Mutating a minibinder against an AlpA family regulator

The target is an AlpA family transcriptional regulator from Rhodobacterales, or possibly one domain of it: MTALTNSTAIPAEPPKFSPAALVPNALLRTPDVCAVTGMARPTLYEAMAKGIFPRPIKLGEKSSAWGAAEVNMWCAYRLAGKTEDQLKTLVIELTEARKHCA

The starting design is a 92-residue minibinder: SYTLTLVNENGEEIEVTLVRMEEYDKEDGKFFLEFKSSDGSTIVIIATKKGDSVSVTIFDDDNPEPLPNYKLKDAEDAARLKRIIAAFEAAQ

Backbone model:
């Protein structure tokens, strides 16, 4: 309630705890994800292998992307100093939220 | 060109050919190697060199995700990977 109520000039804030609030967003390819997160490509791959960064969605046979909202949420967790276990939980939640987009 | 053979848990083999590489962590001896497979897929190997040994993690770059059921086929392919890394280091 606290931080969101300080944005009095922007009343249309996202729902507090709704997976749908994370979608729809721009779809980011690997270079954009690296730029936004500050991770080099190998670090991104290692993070996915460890389960601390979400896997991409498939756009086609040889095309994959991430939702900008997912990437931004991940960045917020990193800025907040979340542990790897908390990041693993976030990844599970973000991945599950993809199934409920409407 | 440089090639390696990877094998999965079912004994199925795939040949991959080096496209490019970089050393991204000099202190820990980590290399990012991009390969093209015989079926046209792009495969990434992250290699960690410690002394005379090299360990690998293999990814499908077309659908970025780890491929833990794949490994270098045998000691010959491990030696080939070491030669690739040595050639890269000599060119720096």
């Amino acid at each position: 309630m606290t931080a969101l109520t300080n944005s009095t000039a922007i009343p249309a804030e996202p729902p507090k705890f709704s997976p749908a609030a994370l979608v729809p967003n721009a779809l980011l390819r690997t270079p954009d994800v690296c730029a936004v997160t500050g991770m080099a490509r190998p670090t991104l791959y290692e993070a996915m292998a460890k389960g601390i960064f979400p896997r991409p969605i498939k756009l086609g046979e040889k095309s994959s992307a991430w939702g900008a909202a997912e990437v931004n949420m991940w960045c917020a967790y990193r800025l907040a100093g979340k542990t790897e276990d908390q990041l693993k939980t976030l990844v599970i939640e973000l991945t599950e939220a993809r199934k409920h987009c409407a | 060109s440089y090639t390696l053979t990877l094998v999965n848990e079912n004994g199925e083999e795939i040949e991959v050919t080096l496209v490019r590489m970089e050393e991204y962590d000099k202190e820990d001896g980590k290399f990012f190697l991009e390969f093209k497979s015989s079926d046209g897929s792009t495969i990434v190997i992250i290699a960690t060199k410690k002394g005379d040994s090299v360990s690998v993690t293999i990814f499908d770059d077309d659908n970025p995700e780890p491929l833990p059921n794949y490994k270098l086929k045998d000691a010959e392919d491990a030696a080939r990977l070491k030669r690739i890394i040595a050639a890269f280091e000599a060119a720096q």

The site on the target combines helical residues (Arg41, Pro42, Tyr45, Glu46, Met48, Ala49 and Lys50) with a stretch of loop and strand from Arg55 to Ser64. The binder meets it with several strands and a loop. All structures and outcomes here are computed, and none has been checked by experiment. Each mutant is built on, and compared with, the best design so far, called the incumbent.

Would tyrosine in place of Gly40, together with lysine in place of Ile46, make the binder better? Probably not; it looks worse, and the model cannot place it reliably on the target. Gly40, in a binder strand, has no steady target contact, whereas Ile46 rests against the target's Pro42 and Tyr45. A charge may be unwelcome beside those rings, but the bulky tyrosine could also be responsible.

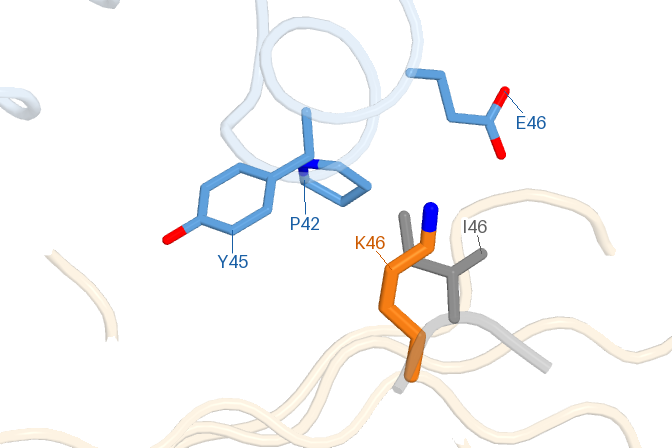
Lysine in place of Ile46 near the target's Pro42, Tyr45 and Glu46, with the old side chain gray, the new one orange and target residues blue. Throughout, dashed lines are the polar contacts of just the one model drawn; the text follows the consensus of the predictions, so the two can differ.

How do asparagine in place of Lys30 and leucine in place of Pro66 affect predicted affinity? They have no discernible effect, and the incumbent stays. The salt bridge from the binder's Lys30 to the target's Glu46 becomes a hydrogen bond. In the binder's loop, Pro66's packing against the target's Arg55 gives way to a backbone hydrogen bond. Both positions keep their partners, which may explain the tolerance.

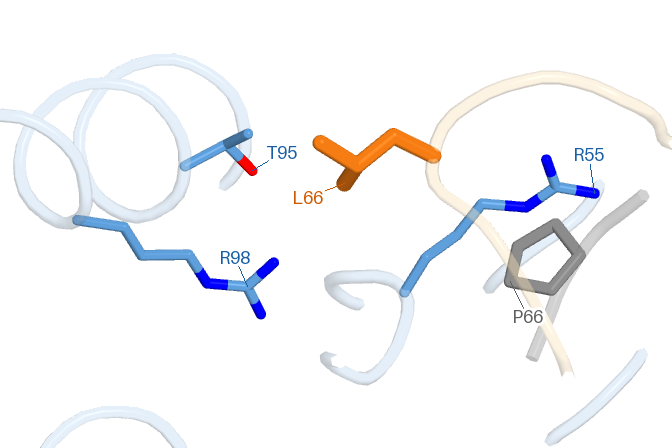
Leucine in place of Pro66, with the old binder laid onto the new pose, and the target's Arg55, Thr95 and Arg98.

True or false: is glutamate in place of Asp61 predicted to weaken binding? False; predicted binding becomes much stronger, and this mutant is the new incumbent. In the binder's loop, Asp61 forms a salt bridge with the target's Arg41 and a hydrogen bond with its Tyr45. Glutamate keeps both, adding a hydrogen bond to the target's Thr30 and a backbone one to its Ser64. The extra methylene plausibly lets the same charge reach its partners while the loop settles more comfortably.

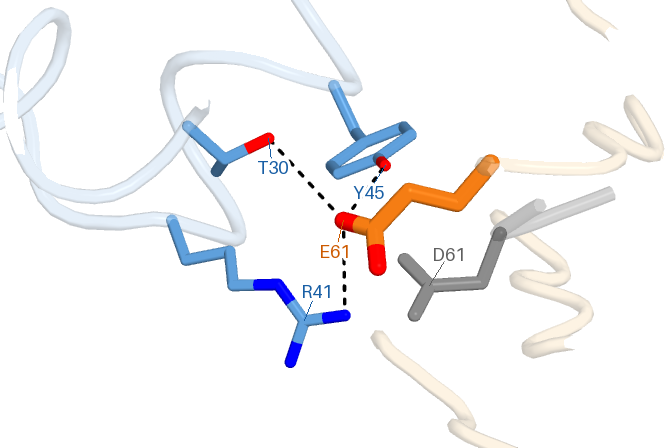
Glutamate in place of Asp61, with the target's Thr30, Arg41 and Tyr45.

Is glutamine in place of Phe32 predicted to be favourable or unfavourable for binding? Strongly unfavourable, and no dependable pose emerges. From its strand, the binder's Phe32 lies against the target's Arg41, Pro42 and Tyr45. A flexible polar amide is probably a poor substitute for a broad nonpolar ring on this surface.

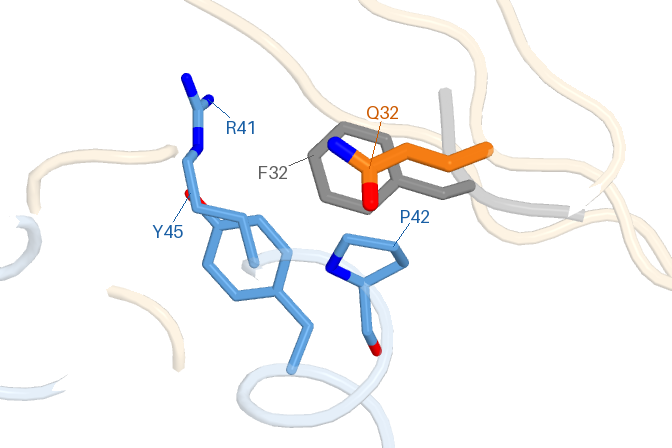
Glutamine in place of Phe32, with the target's Arg41, Pro42 and Tyr45.

Would glutamine in place of Ile46 improve the binder? Probably not; it looks worse. Isoleucine packs against the target's Tyr45, while glutamine turns to the target's Pro42, touching it and hydrogen bonding to its backbone. The new bond apparently does not repay the loss of nonpolar contact with the tyrosine.

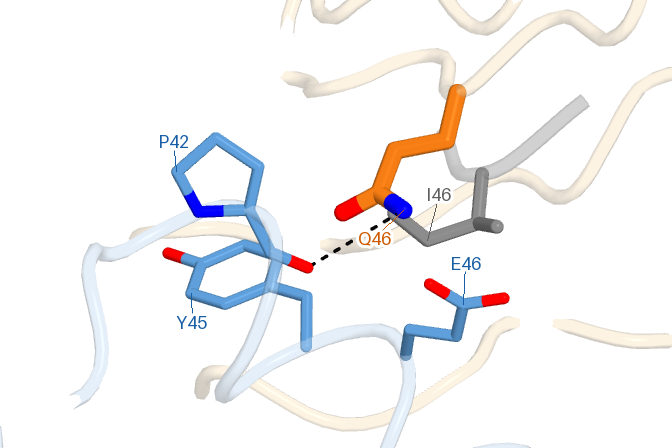
Glutamine in place of Ile46, with the target's Pro42, Tyr45 and Glu46.

What does glutamine in place of Thr57 do to predicted affinity? It lowers it. Thr57, in a binder strand, sits snugly against the target's Ala49, which glutamine only grazes. The binder's Pro64 also loses touch with the target's Ile57. A short, branched side chain seems to fit against the alanine's methyl group better than a long polar one.

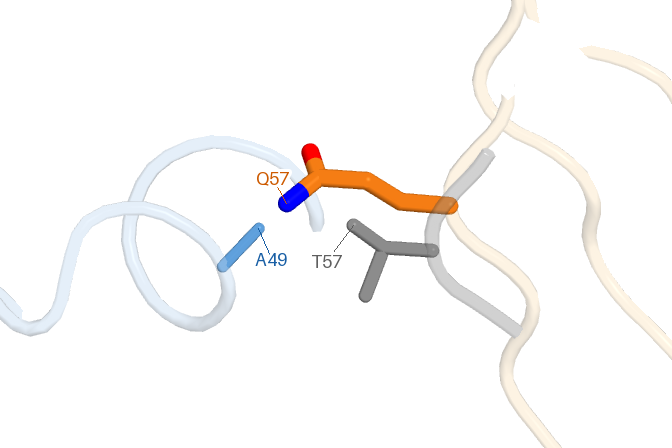
Glutamine in place of Thr57, with the target's Ala49.

True or false: are leucine in place of Glu22 and glycine in place of Asn63 expected to weaken binding? True; it is predicted to become much weaker, and the binder's placement is uncertain. In the incumbent, Glu22 reaches from a strand to touch the target's Pro42, and Asn63 hydrogen bonds to the target's Lys58. Glycine cannot make that side-chain bond and may loosen the loop, but the two mutations cannot be judged separately.

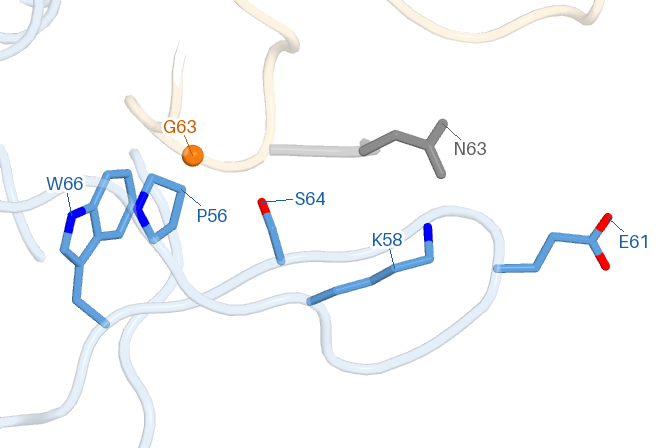
Glycine in place of Asn63, with the mutant laid onto the earlier pose, and the target's Pro56, Lys58, Glu61, Ser64 and Trp66.

Do tryptophan in place of Phe59 and histidine in place of Glu61 look favourable or unfavourable for binding? The prediction is unfavourable. Tryptophan covers the same target residues as the phenylalanine: Tyr45, Met48 and Ala49. Histidine hydrogen bonds to the target's Arg41 but lacks glutamate's salt bridge and its bonds to Thr30, Tyr45 and Ser64. The pose shifts, and the binder's Glu34 also loses its salt bridge to Arg41. The missing charge is a likely cause, though the larger ring may contribute.

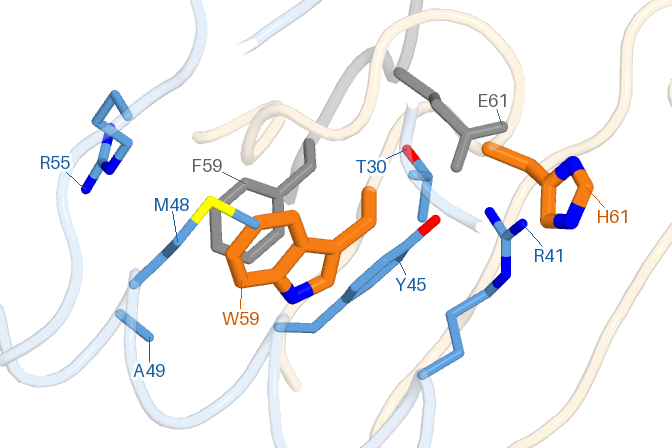
Tryptophan in place of Phe59 and histidine in place of Glu61, with the target's Thr30, Arg41, Tyr45, Met48, Ala49 and Arg55.

Would threonine in place of Phe32, with leucine in place of Glu61, make a better binder? Probably not; it looks far worse. Threonine still touches the target's Pro42 and Tyr45 but no longer reaches Arg41. Leucine keeps the backbone bond to the target's Ser64, yet trades glutamate's polar contacts for packing against Met48, Pro56 and Trp66. Both mutations withdraw a partner from Arg41, which may be why the new packing does not compensate.

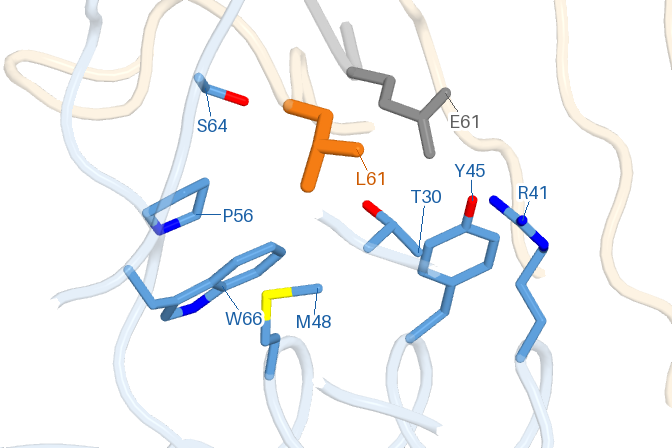
Leucine in place of Glu61, with the target's Thr30, Arg41, Tyr45, Met48, Pro56, Ser64 and Trp66.

How does predicted affinity respond to methionine in place of Glu61 and glutamate in place of Asp62? It decreases. Either acid at binder position 62 leans on the target's Lys62. Methionine nestles among the target's Tyr45, Met48, Pro56 and Trp66, but gives up the Arg41 salt bridge and the side-chain hydrogen bonds. The contacts point to position 61, where nonpolar packing again seems worth less than a well-placed carboxylate.

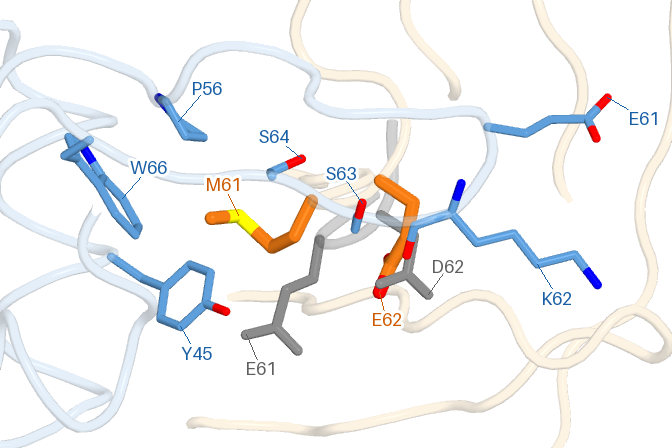
Methionine in place of Glu61 and glutamate in place of Asp62, with target residues including Tyr45, Pro56, Lys62, Ser64 and Trp66.

True or false: does glutamate in place of Thr42 weaken binding in the model? True; modelled binding is weaker. Thr42, in a binder strand, only brushes the target's Arg41. Glutamate forms a salt bridge with it, but the binder's Glu61 loses its own. The acids appear to compete for the arginine, so the new bridge displaces a more useful one.

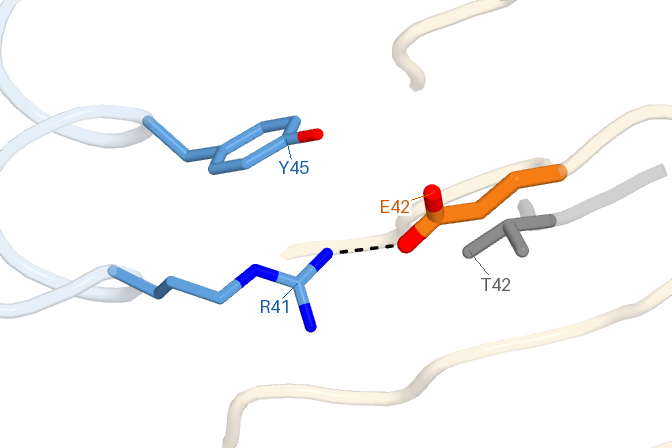
Glutamate in place of Thr42, with the target's Arg41 and Tyr45.

Are threonine in place of Val44 and lysine in place of Glu61 expected to be favourable or unfavourable for binding? Very unfavourable, with no trustworthy pose. The binder's Val44 packs against the target's Tyr45, and threonine swaps one of its methyl groups for a hydroxyl. Lysine brings a positive charge to the position that pairs with the target's Arg41. Repulsion is a reasonable suspect, although neither mutation is tested alone.

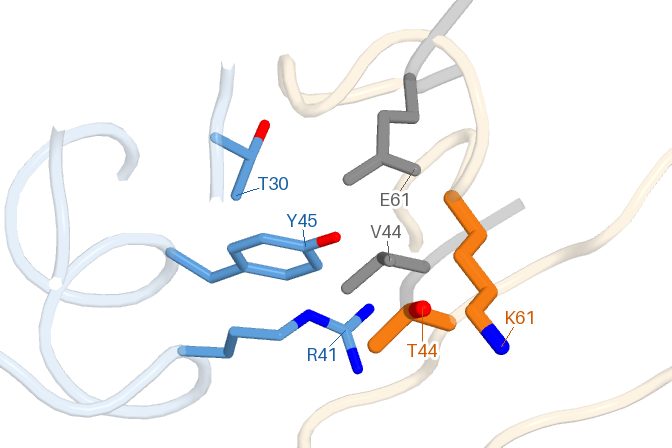
Lysine in place of Glu61 and threonine in place of Val44, with the target's Thr30, Arg41 and Tyr45.

Would leucine in place of Val44 make the binder better? Probably not; it looks worse. Leucine packs against the target's Tyr45 as valine does, but the binder's Glu61 loses its hydrogen bond to that tyrosine. Leucine branches farther from the backbone, and its shape may disturb the arrangement around the ring.

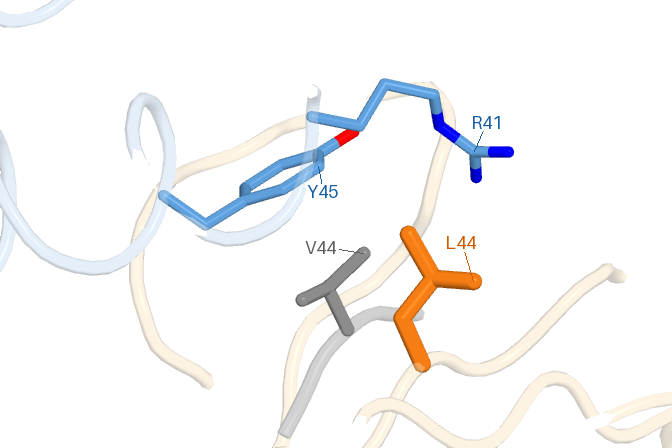
Leucine in place of Val44, with the target's Arg41 and Tyr45.

What is the predicted effect on affinity of tyrosine in place of Asp39 and isoleucine in place of Val44? Affinity increases in the model, and this pair joins Glu61 in a new incumbent. In a binder loop, Asp39's backbone hydrogen bond to the target's Lys62 gives way to a glancing contact from tyrosine. Isoleucine stays on the target's Tyr45. The binder's Glu61 now packs against that ring too, and its Phe59 reaches the target's Arg55. Isoleucine adds bulk while keeping valine's branching next to the backbone, which may improve the fit, but the credit belongs to the pair.

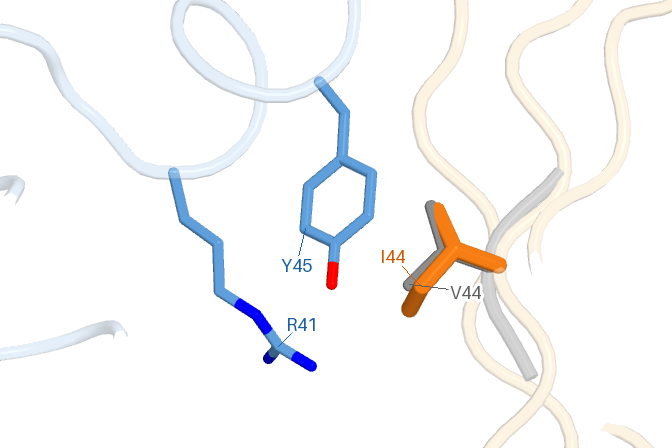
Isoleucine in place of Val44, with the target's Arg41 and Tyr45.

True or false: are leucine in place of Phe32 and methionine in place of Ile44 predicted to weaken binding? True, and by a large margin. Leucine keeps contact with the target's Arg41 and Pro42 but loses Tyr45, while methionine touches both Arg41 and Tyr45. Both newcomers are nonpolar, so hydrophobicity alone seems insufficient; the aromatic ring, the branched shape or both probably matter.

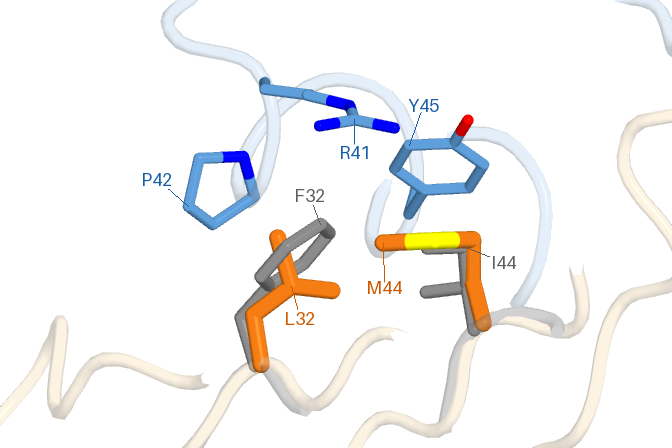
Leucine in place of Phe32 and methionine in place of Ile44, with the target's Arg41, Pro42 and Tyr45.

Is aspartate in place of Glu61 favourable or unfavourable for predicted binding? Strongly unfavourable. Aspartate retains the salt bridge to the target's Arg41 and the hydrogen bond to Tyr45, but loses the packing against that ring and the backbone bond to Ser64. This reverses the earlier mutation in a new background, and again suggests that length matters as well as charge.

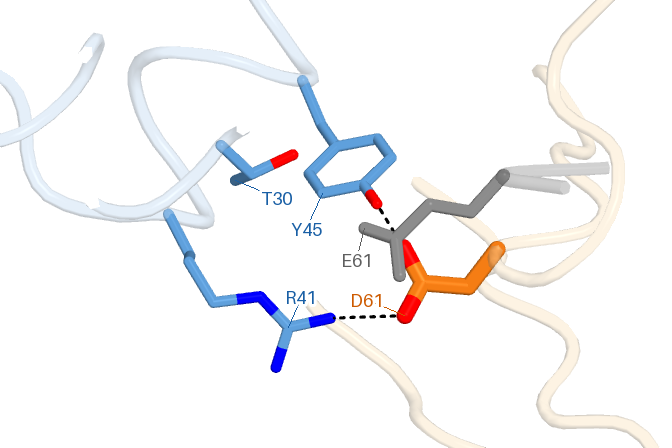
Aspartate in place of Glu61, with the target's Thr30, Arg41 and Tyr45.

Would leucine in place of Tyr24 make the binder better? Probably, yes, and this mutant becomes the incumbent. From a binder strand, Tyr24 packs against the target's Pro42 and Glu46 and hydrogen bonds to the glutamate. Leucine keeps the packing without the bond, and the binder's Ile46 gains contact with the target's Glu46 and Ala49. The smaller side chain may let the surfaces close up, outweighing the lost bond.

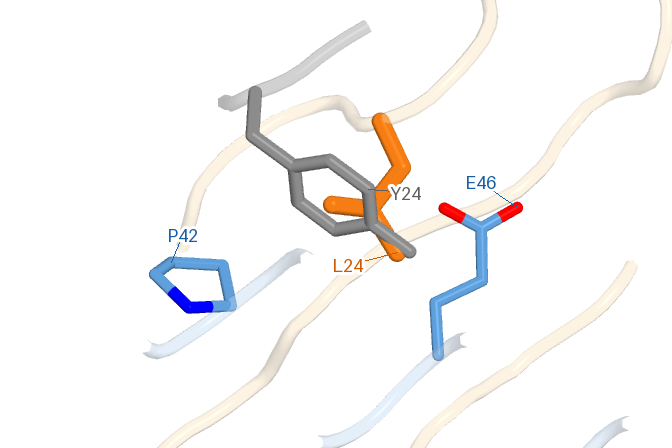
Leucine in place of Tyr24, with the target's Pro42 and Glu46.

This last incumbent is the best design overall, carrying Leu24, Tyr39, Ile44 and Glu61. Its interface is modelled with confidence, and it is predicted to bind far better than the starting design: SYTLTLVNENGEEIEVTLVRMEELDKEDGKFFLEFKSSYGSTIIIIATKKGDSVSVTIFDEDNPEPLPNYKLKDAEDAARLKRIIAAFEAAQ

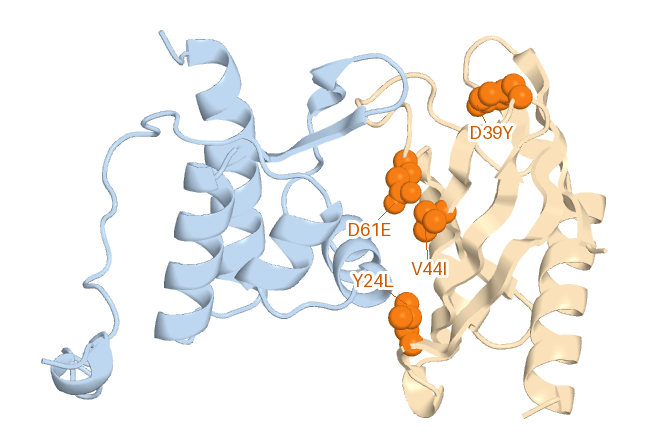
The final complex, with the target pale blue, the binder pale orange and the side chains that differ from the start as orange spheres.

The predictions favour a binder that surrounds the target's Tyr45 with closely fitted nonpolar side chains: phenylalanine at binder positions 32 and 59, and isoleucine at 44 and 46. They prefer leucine to tyrosine at binder position 24, against the target's Pro42 and Glu46, and a compact threonine at 57, against its Ala49. The clearest polar preference is glutamate at binder position 61, which links the target's Arg41 and Tyr45 while the binder's Glu34 also pairs with that arginine. Binder positions 30 and 66 appear more forgiving.

The same predictions argue against glutamine at binder positions 32, 46 or 57, leucine at 44, the shorter aspartate at 61 and a competing acid at 42. Every mutant that removes the acid at 61 or the ring at 32 also fares worse, although most carry a second mutation. On this target, a new contact seems worth having only if it spares the existing fit around Arg41 and Tyr45.